# Editing a nanobody against a Neisseria Tat signal domain protein

A phenylalanine on one of the target's helices lay between two aromatic side chains of the starting nanobody. The target was a Tat pathway signal sequence domain protein from an unclassified Neisseria, possibly a single domain of it.

Target sequence: MKTTVLTTALAALTLAALPAAGAEENANRRACRLGAELFYIINDAAINGQTEQQAMSRAENAVTQKFPGAGQELYHRLRDSGHLAQKFREMKSFDQTADKNIGTADKLRRNKESYAQALQKCAAEN

Starting nanobody: QVQLVESGGGLVQAEGSLRLSCLVSGDTAGSFQIGWYRQAPGKQREFVARIILGLTINYADSVRGRFTISKDNSKKTLYLQMGSLQPEDTAVYYCRLGGFGDYWGQGTQVTVSS

Here is the predicted structure of the unmutated complex.
Amino acid sequence: MKTTVLTTALAALTLAALPAAGAEENANRRACRLGAELFYIINDAAINGQTEQQAMSRAENAVTQKFPGAGQELYHRLRDSGHLAQKFREMKSFDQTADKNIGTADKLRRNKESYAQALQKCAAEN
Amino acid sequence: QVQLVESGGGLVQAEGSLRLSCLVSGDTAGSFQIGWYRQAPGKQREFVARIILGLTINYADSVRGRFTISKDNSKKTLYLQMGSLQPEDTAVYYCRLGGFGDYWGQGTQVTVSS
Repeated sequence: MKTTVLTTALAALTLAALPAAGAEENANRRACRLGAELFYIINDAAINGQTEQQAMSRAENAVTQKFPGAGQELYHRLRDSGHLAQKFREMKSFDQTADKNIGTADKLRRNKESYAQALQKCAAEN
Repeated sequence: QVQLVESGGGLVQAEGSLRLSCLVSGDTAGSFQIGWYRQAPGKQREFVARIILGLTINYADSVRGRFTISKDNSKKTLYLQMGSLQPEDTAVYYCRLGGFGDYWGQGTQVTVSS
């Protein structure tokens, strides 16, 4: 009798007693990885001359694939604040005025290196 | 191209308060986090507080509830409001801008006397 309540408590106990150690990425590391991913994407879009709509669509798709749950919620807040789109406009403006003498291949390589380094720091510092 | 200049350090008595400032200049387009670190004499540099993506604020456990990080984008200035200061908070405090770059200020000394 009341096994339904115990089953719910046992399911909660099973989940709570086995919150899989390391199953949930810590929030700091997740925010860091999200930042690295989004900034890589919008900078790549700026270097390739894509529109803001293309850059934002690429960011949305990447988050959907790689950052479910709390990561996607953080992305939505960043998107809705307008900060990501504003950052893309800054990157695109800088690329057209200050970095025009650096070849596209070099810019793309530097972006990939920056992304890799940012991910290493996310892991090491969080 | 990026400069970080800390200010506001000094000598303060225990239980006192102090506000640190970090003026940010230069090209910050690749940066997605900004924060404070500290290094006490003879110790490794340690994390104090940071803002990620302009939205997520994190504190070290040792300062949570006593310190408040904030940013004024119009002044390009990061702040650390430090309250209930204790002698163990004595350190050089560094501003850091991170992301697709890693920039550090030269630091400002905070000394908390008992």

Numbering runs sequentially along each chain, not by an antibody scheme. Every structure and outcome here was computed, and none was measured.

That phenylalanine, target F39, met binder F32 from CDR1 and F100 from CDR3. CDR2 lay against target L74 and L78, while CDR3 formed salt bridges with target K121 and E125. Each step edited the template, meaning the best design so far, and was compared with it.

## Step 1: N58→H

Binder N58, in CDR2, packed against target N28 and hydrogen-bonded to it. N58→H came out about level in the prediction, so the template stayed. Histidine kept both interactions, probably because its ring can donate and accept hydrogen bonds much as an amide does.

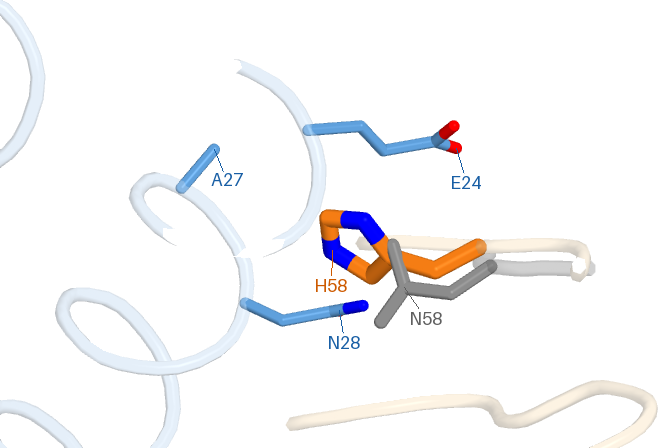
N58→H near target E24, A27 and N28, with the old side chain gray, the new one orange and target residues blue. The close-ups each come from a single predicted structure, whose polar contacts are dashed; the text goes by what most predictions agree on, which may be fewer bonds.

## Step 2: I52→V

Binder I52, in CDR2, rested on target A31. With I52→V, the design underperformed in silico and could not be placed confidently on the target. Valine is one carbon shorter and may have fallen short of the small alanine.

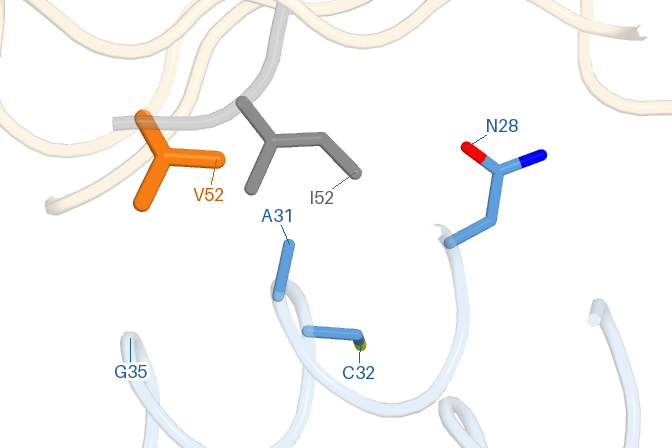
I52→V near target N28, A31, C32 and G35.

## Step 3: Q33→G

Binder Q33, in CDR1, only grazed target E125. The Q33→G variant was inferior by the score, and its position on the target was uncertain. So faint a contact hardly explained this; glycine may instead have loosened the backbone beside binder F32.

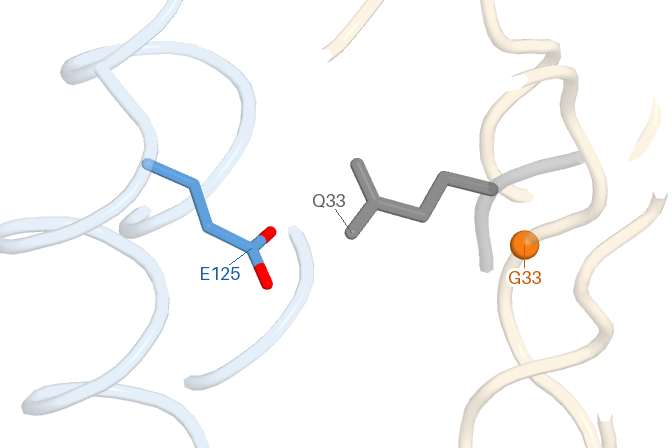
Q33→G near target E125.

## Step 4: I52→L

I52→L exchanged the CDR2 isoleucine on target A31 for its isomer. The result was a poorer predicted binder, with no reliable docked structure. Valine had kept the branching and leucine the volume, so the position seemed to need isoleucine's combination of both.

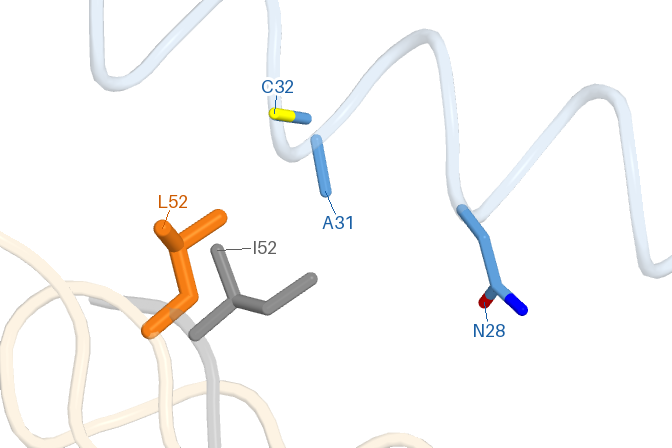
I52→L near target N28, A31 and C32.

## Step 5: G99→A/D102→A

In CDR3, binder G99 brushed target A118, and binder D102 formed a salt bridge with target K121. G99→A/D102→A came out far behind in the prediction and gave no trustworthy binding geometry. Either the lost charge or the stiffer loop could have been responsible; this step could not separate them.

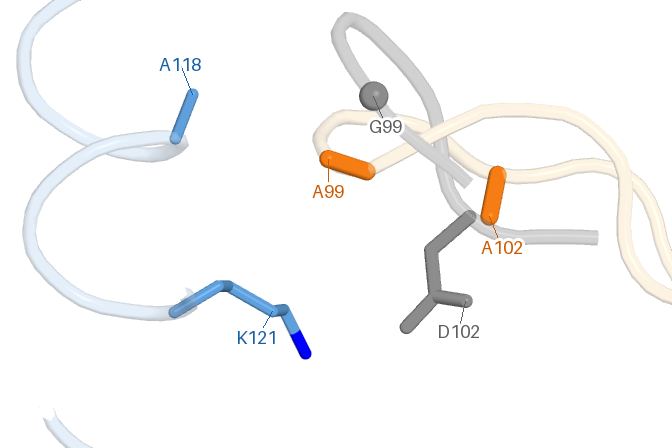
G99→A/D102→A near target A118 and K121.

## Step 6: L55→I

Binder L55, in CDR2, lay against target L74, R77 and L78. With L55→I, the nanobody was predicted to bind far more tightly and became the template.

Isoleucine kept target L78 and reached H83. Elsewhere, the binder's A29 backbone gained a hydrogen bond to target K87, binder R50 met target C32, and binder F100 reached target M91. Branching closer to the backbone may have reseated CDR2 and let the other loops settle.

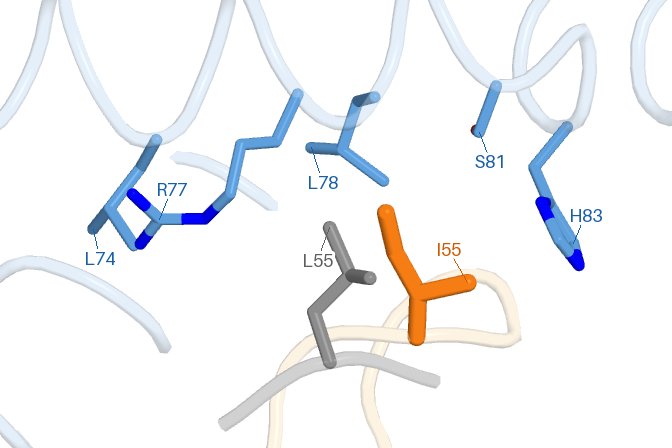
L55→I near target L74, R77, L78, S81 and H83.

## Step 7: S31→A

Binder S31, in CDR1, hydrogen-bonded through its backbone to target K87. S31→A underperformed the new template in silico and was set aside. The backbone bond survived, so the contacts did not explain the decline.

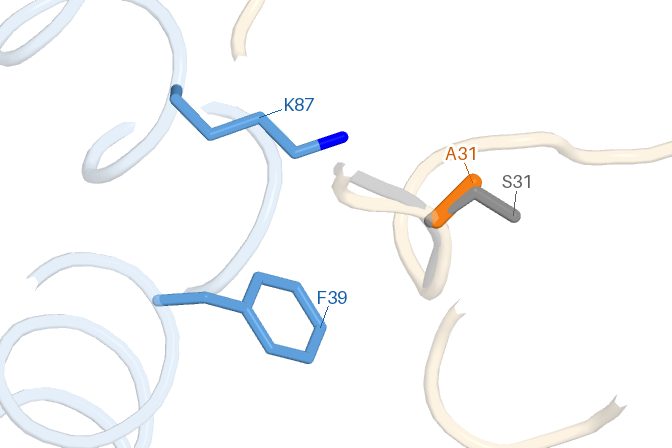
Binder S31→A near target F39 and K87.

## Step 8: F100→S

In this template, binder F100 of CDR3 sat among target F39, N43, M91, F94 and R110. F100→S was far inferior by the score. Serine made only a backbone hydrogen bond to target S114, and the bond from binder A29 to target K87 disappeared. A small polar group presumably could not fill this largely hydrophobic hollow.

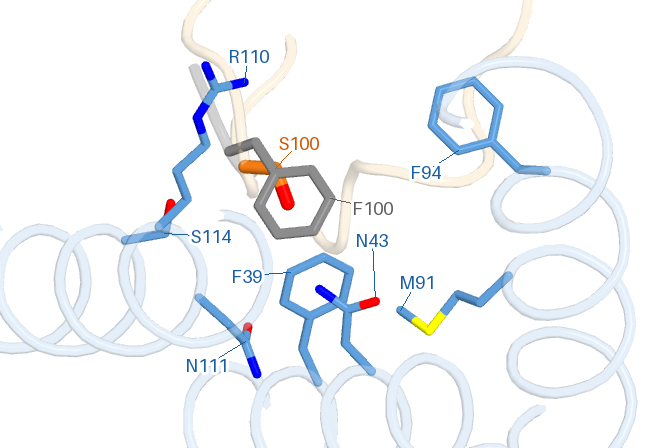
F100→S near target F39, N43, M91, F94, R110, N111 and S114.

## Step 9: F32→V

Binder F32, in CDR1, covered target G35, A36, F39 and A118. The F32→V variant was a much poorer predicted binder. Valine still touched G35 and F39 but lost both alanines. Glycine and alanine leave a helix surface open, and covering it apparently took a broad side chain.

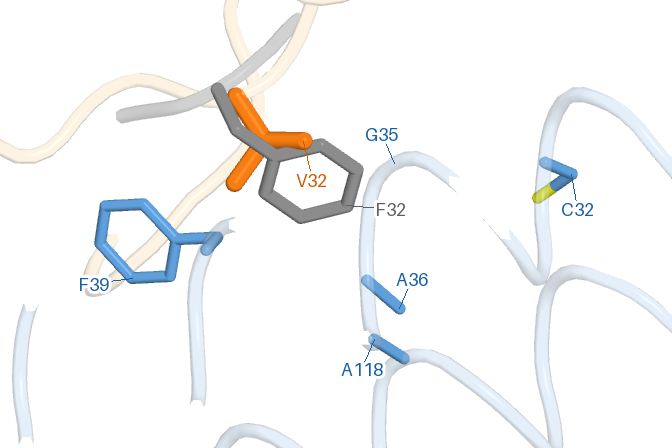
Binder F32→V near target C32, G35, A36, F39 and A118.

## Step 10: S31→V

S31→V placed a branched side chain where the CDR1 backbone bonded to target K87. It was predicted to bind much more weakly. Valine only skimmed target F39 and K87, and the bonds to K87 from binder positions 29 and 31 were lost, although binder L53 and F100 found new packing. Since alanine had preserved the bond at 31, valine's bulk probably displaced the loop.

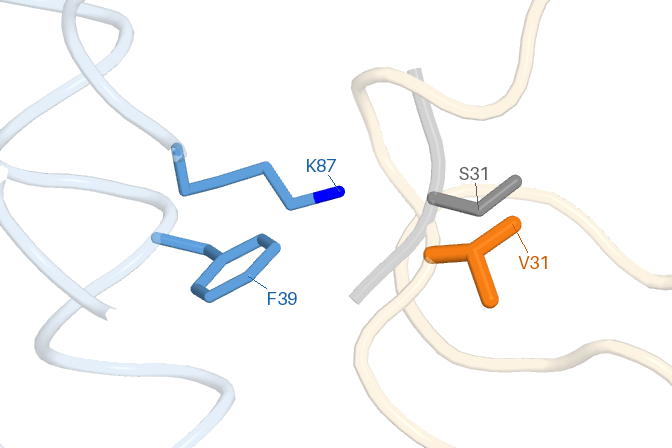
Binder S31→V near target F39 and K87.

## Step 11: D102→T

D102→T altered the CDR3 salt bridge to target K121, this time leaving binder G99 alone. The design fell far behind in the prediction. Threonine hydrogen-bonded to the lysine, but binder F100 lost target M91 and R110. The charge pair seemed to help hold CDR3 in place, consistent with step 5.

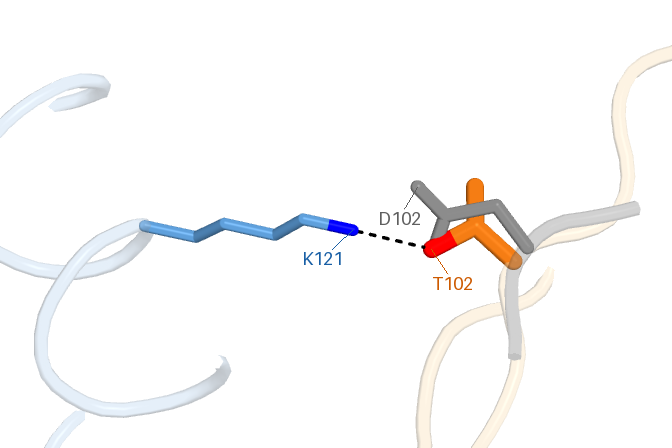
D102→T near target K121.

## Step 12: S31→A/T56→I

Binder S31 bonded through its backbone to target K87, while binder T56, in CDR2, lay in faint contact with target A31, L74 and L78. S31→A/T56→I outperformed the template in silico, and both edits were carried forward.

Binder A31 kept the backbone bond, and I56 packed against both target leucines. The binder's I55 backbone gained a hydrogen bond to target R77, while binder R50 lost a salt bridge to target E125. Because S31→A alone had fared worse on the same template, the gain probably came from isoleucine covering the hydrophobic patch.

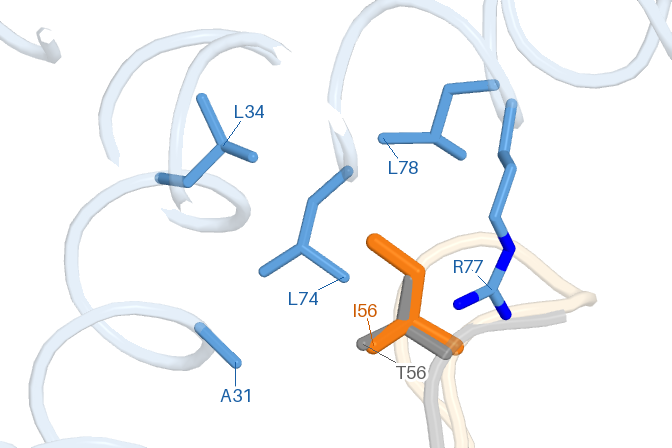
T56→I near target A31, L34, L74, R77 and L78.

## Step 13: Y59→G

Binder Y59, in CDR2, reached target N28 through a backbone hydrogen bond. Y59→G was inferior by the score. Glycine kept that bond, and contacts elsewhere shifted both ways: binder A29 left target E90, for instance, while F100 met target S114. The tyrosine may have served mainly to support the nanobody's own structure.

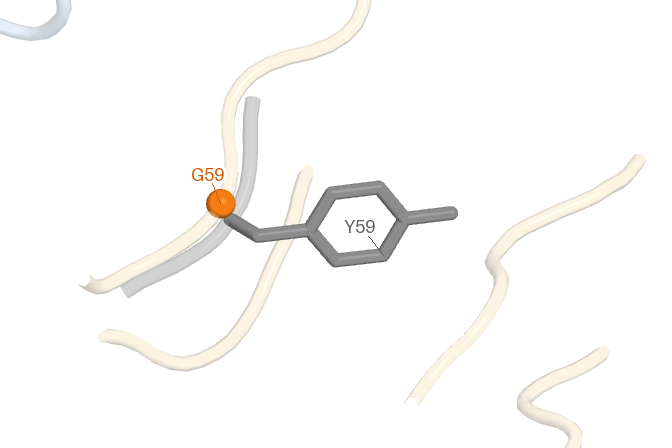
Y59→G, with no target residue close enough to be drawn.

## Step 14: G99→A

Binder G99, in CDR3, now hydrogen-bonded through its backbone to target S114. On its own, G99→A gave a much poorer predicted binder. That bond persisted, but the binder's T28 backbone lost its bond to target K87, among other shifts. The loop may have needed glycine's flexibility or lacked room for a methyl group, which would also fit step 5.

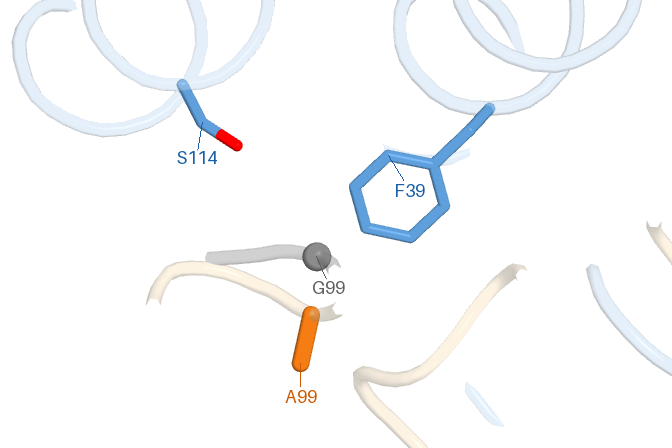
G99→A near target F39 and S114.

## Step 15: G101→S

Binder G101, in CDR3, made no consistent contact with the target. G101→S came out ahead in the prediction and became the template.

Serine made no lasting contact either. Binder R50 regained its salt bridge to target E125, while binder L53 left target G35 and I55 lost its bond to target R77. Those same shifts had accompanied the declines in steps 13 and 14, so they did not explain the gain. Serine may have steadied the loop between binder F100 and D102.

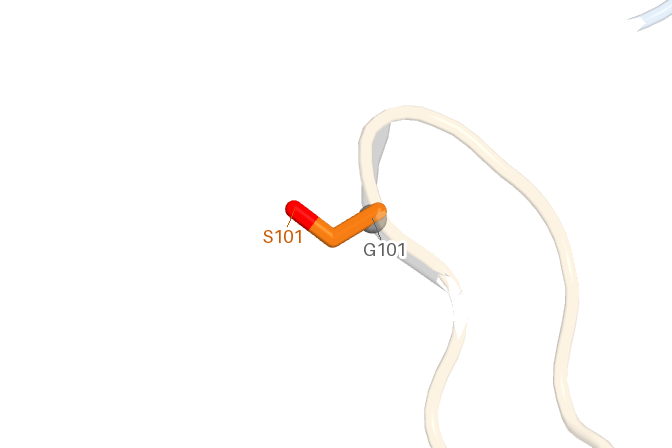
G101→S, with no target residue near enough to be shown.

## Step 16: N58→K

N58→K put a long, positive side chain in place of the CDR2 amide bonded to target N28. The variant was predicted to bind far more weakly. Lysine packed against target N28 and A31 without the hydrogen bond. Binder R50 lost its hold on target N28 and C32, and F100 left target M91. The new charge may have disturbed the nearby arginine.

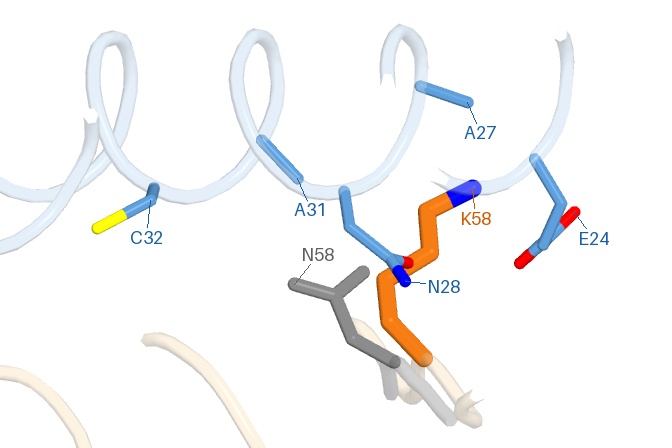
N58→K near target E24, A27, N28, A31 and C32.

## Step 17: N58→D

N58→D gave the partner of target N28 a negative charge in nearly the same shape. It underperformed by a wide margin in silico. Aspartate retained the packing but lost the hydrogen bond, perhaps because it cannot act as a donor. Of the replacements tried here, only histidine, on an earlier template, had kept that bond and held level.

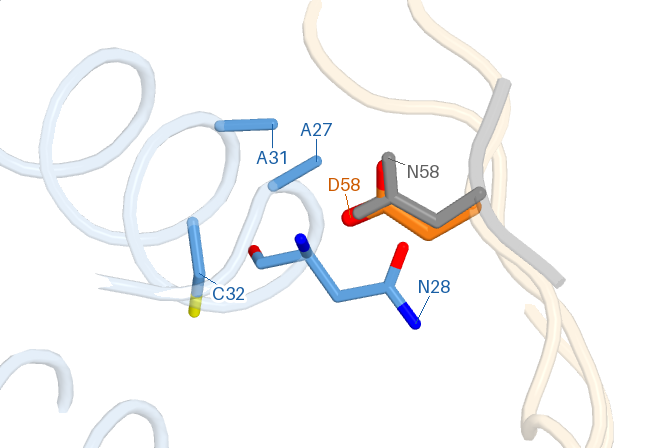
N58→D near target A27, N28, A31 and C32.

## The final design

The best design came from step 15 and carried S31→A, L55→I, T56→I and G101→S. It was far superior to the start by the score, and its interface was predicted with confidence.

Final nanobody: QVQLVESGGGLVQAEGSLRLSCLVSGDTAGAFQIGWYRQAPGKQREFVARIILGIIINYADSVRGRFTISKDNSKKTLYLQMGSLQPEDTAVYYCRLGGFSDYWGQGTQVTVSS

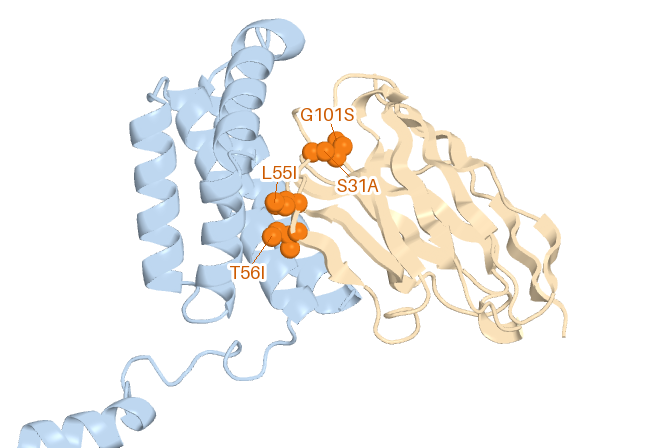
The final complex, with the target pale blue, the binder pale orange and the side chains that differ from the start as orange spheres.

## What this target wants from a binder

The predictions favored large hydrophobic side chains around target F39: phenylalanine at binder 32 over target G35, A36 and A118, and phenylalanine at binder 100 toward target M91 and R110. In CDR2 they favored isoleucine at 52 against target A31, and at 55 and 56 against the patch formed by target L74, L78 and H83.

At the polar edges, they favored aspartate at binder 102 for target K121 and an uncharged hydrogen-bonding residue at binder 58 for target N28. A small residue at binder 31 let the CDR1 backbone reach target K87. Binder Y37, R50 and R96 engaged target E125 in the final model, but were never varied.

The predictions argued against shrinking either phenylalanine, substituting valine or leucine at binder 52, adding bulk at 31, introducing charge at 58 or removing it at 102. Glycine had to be judged by position: it was preferred to alanine at binder 99, fared worse than serine at 101, and was a poor substitute for Q33 or Y59.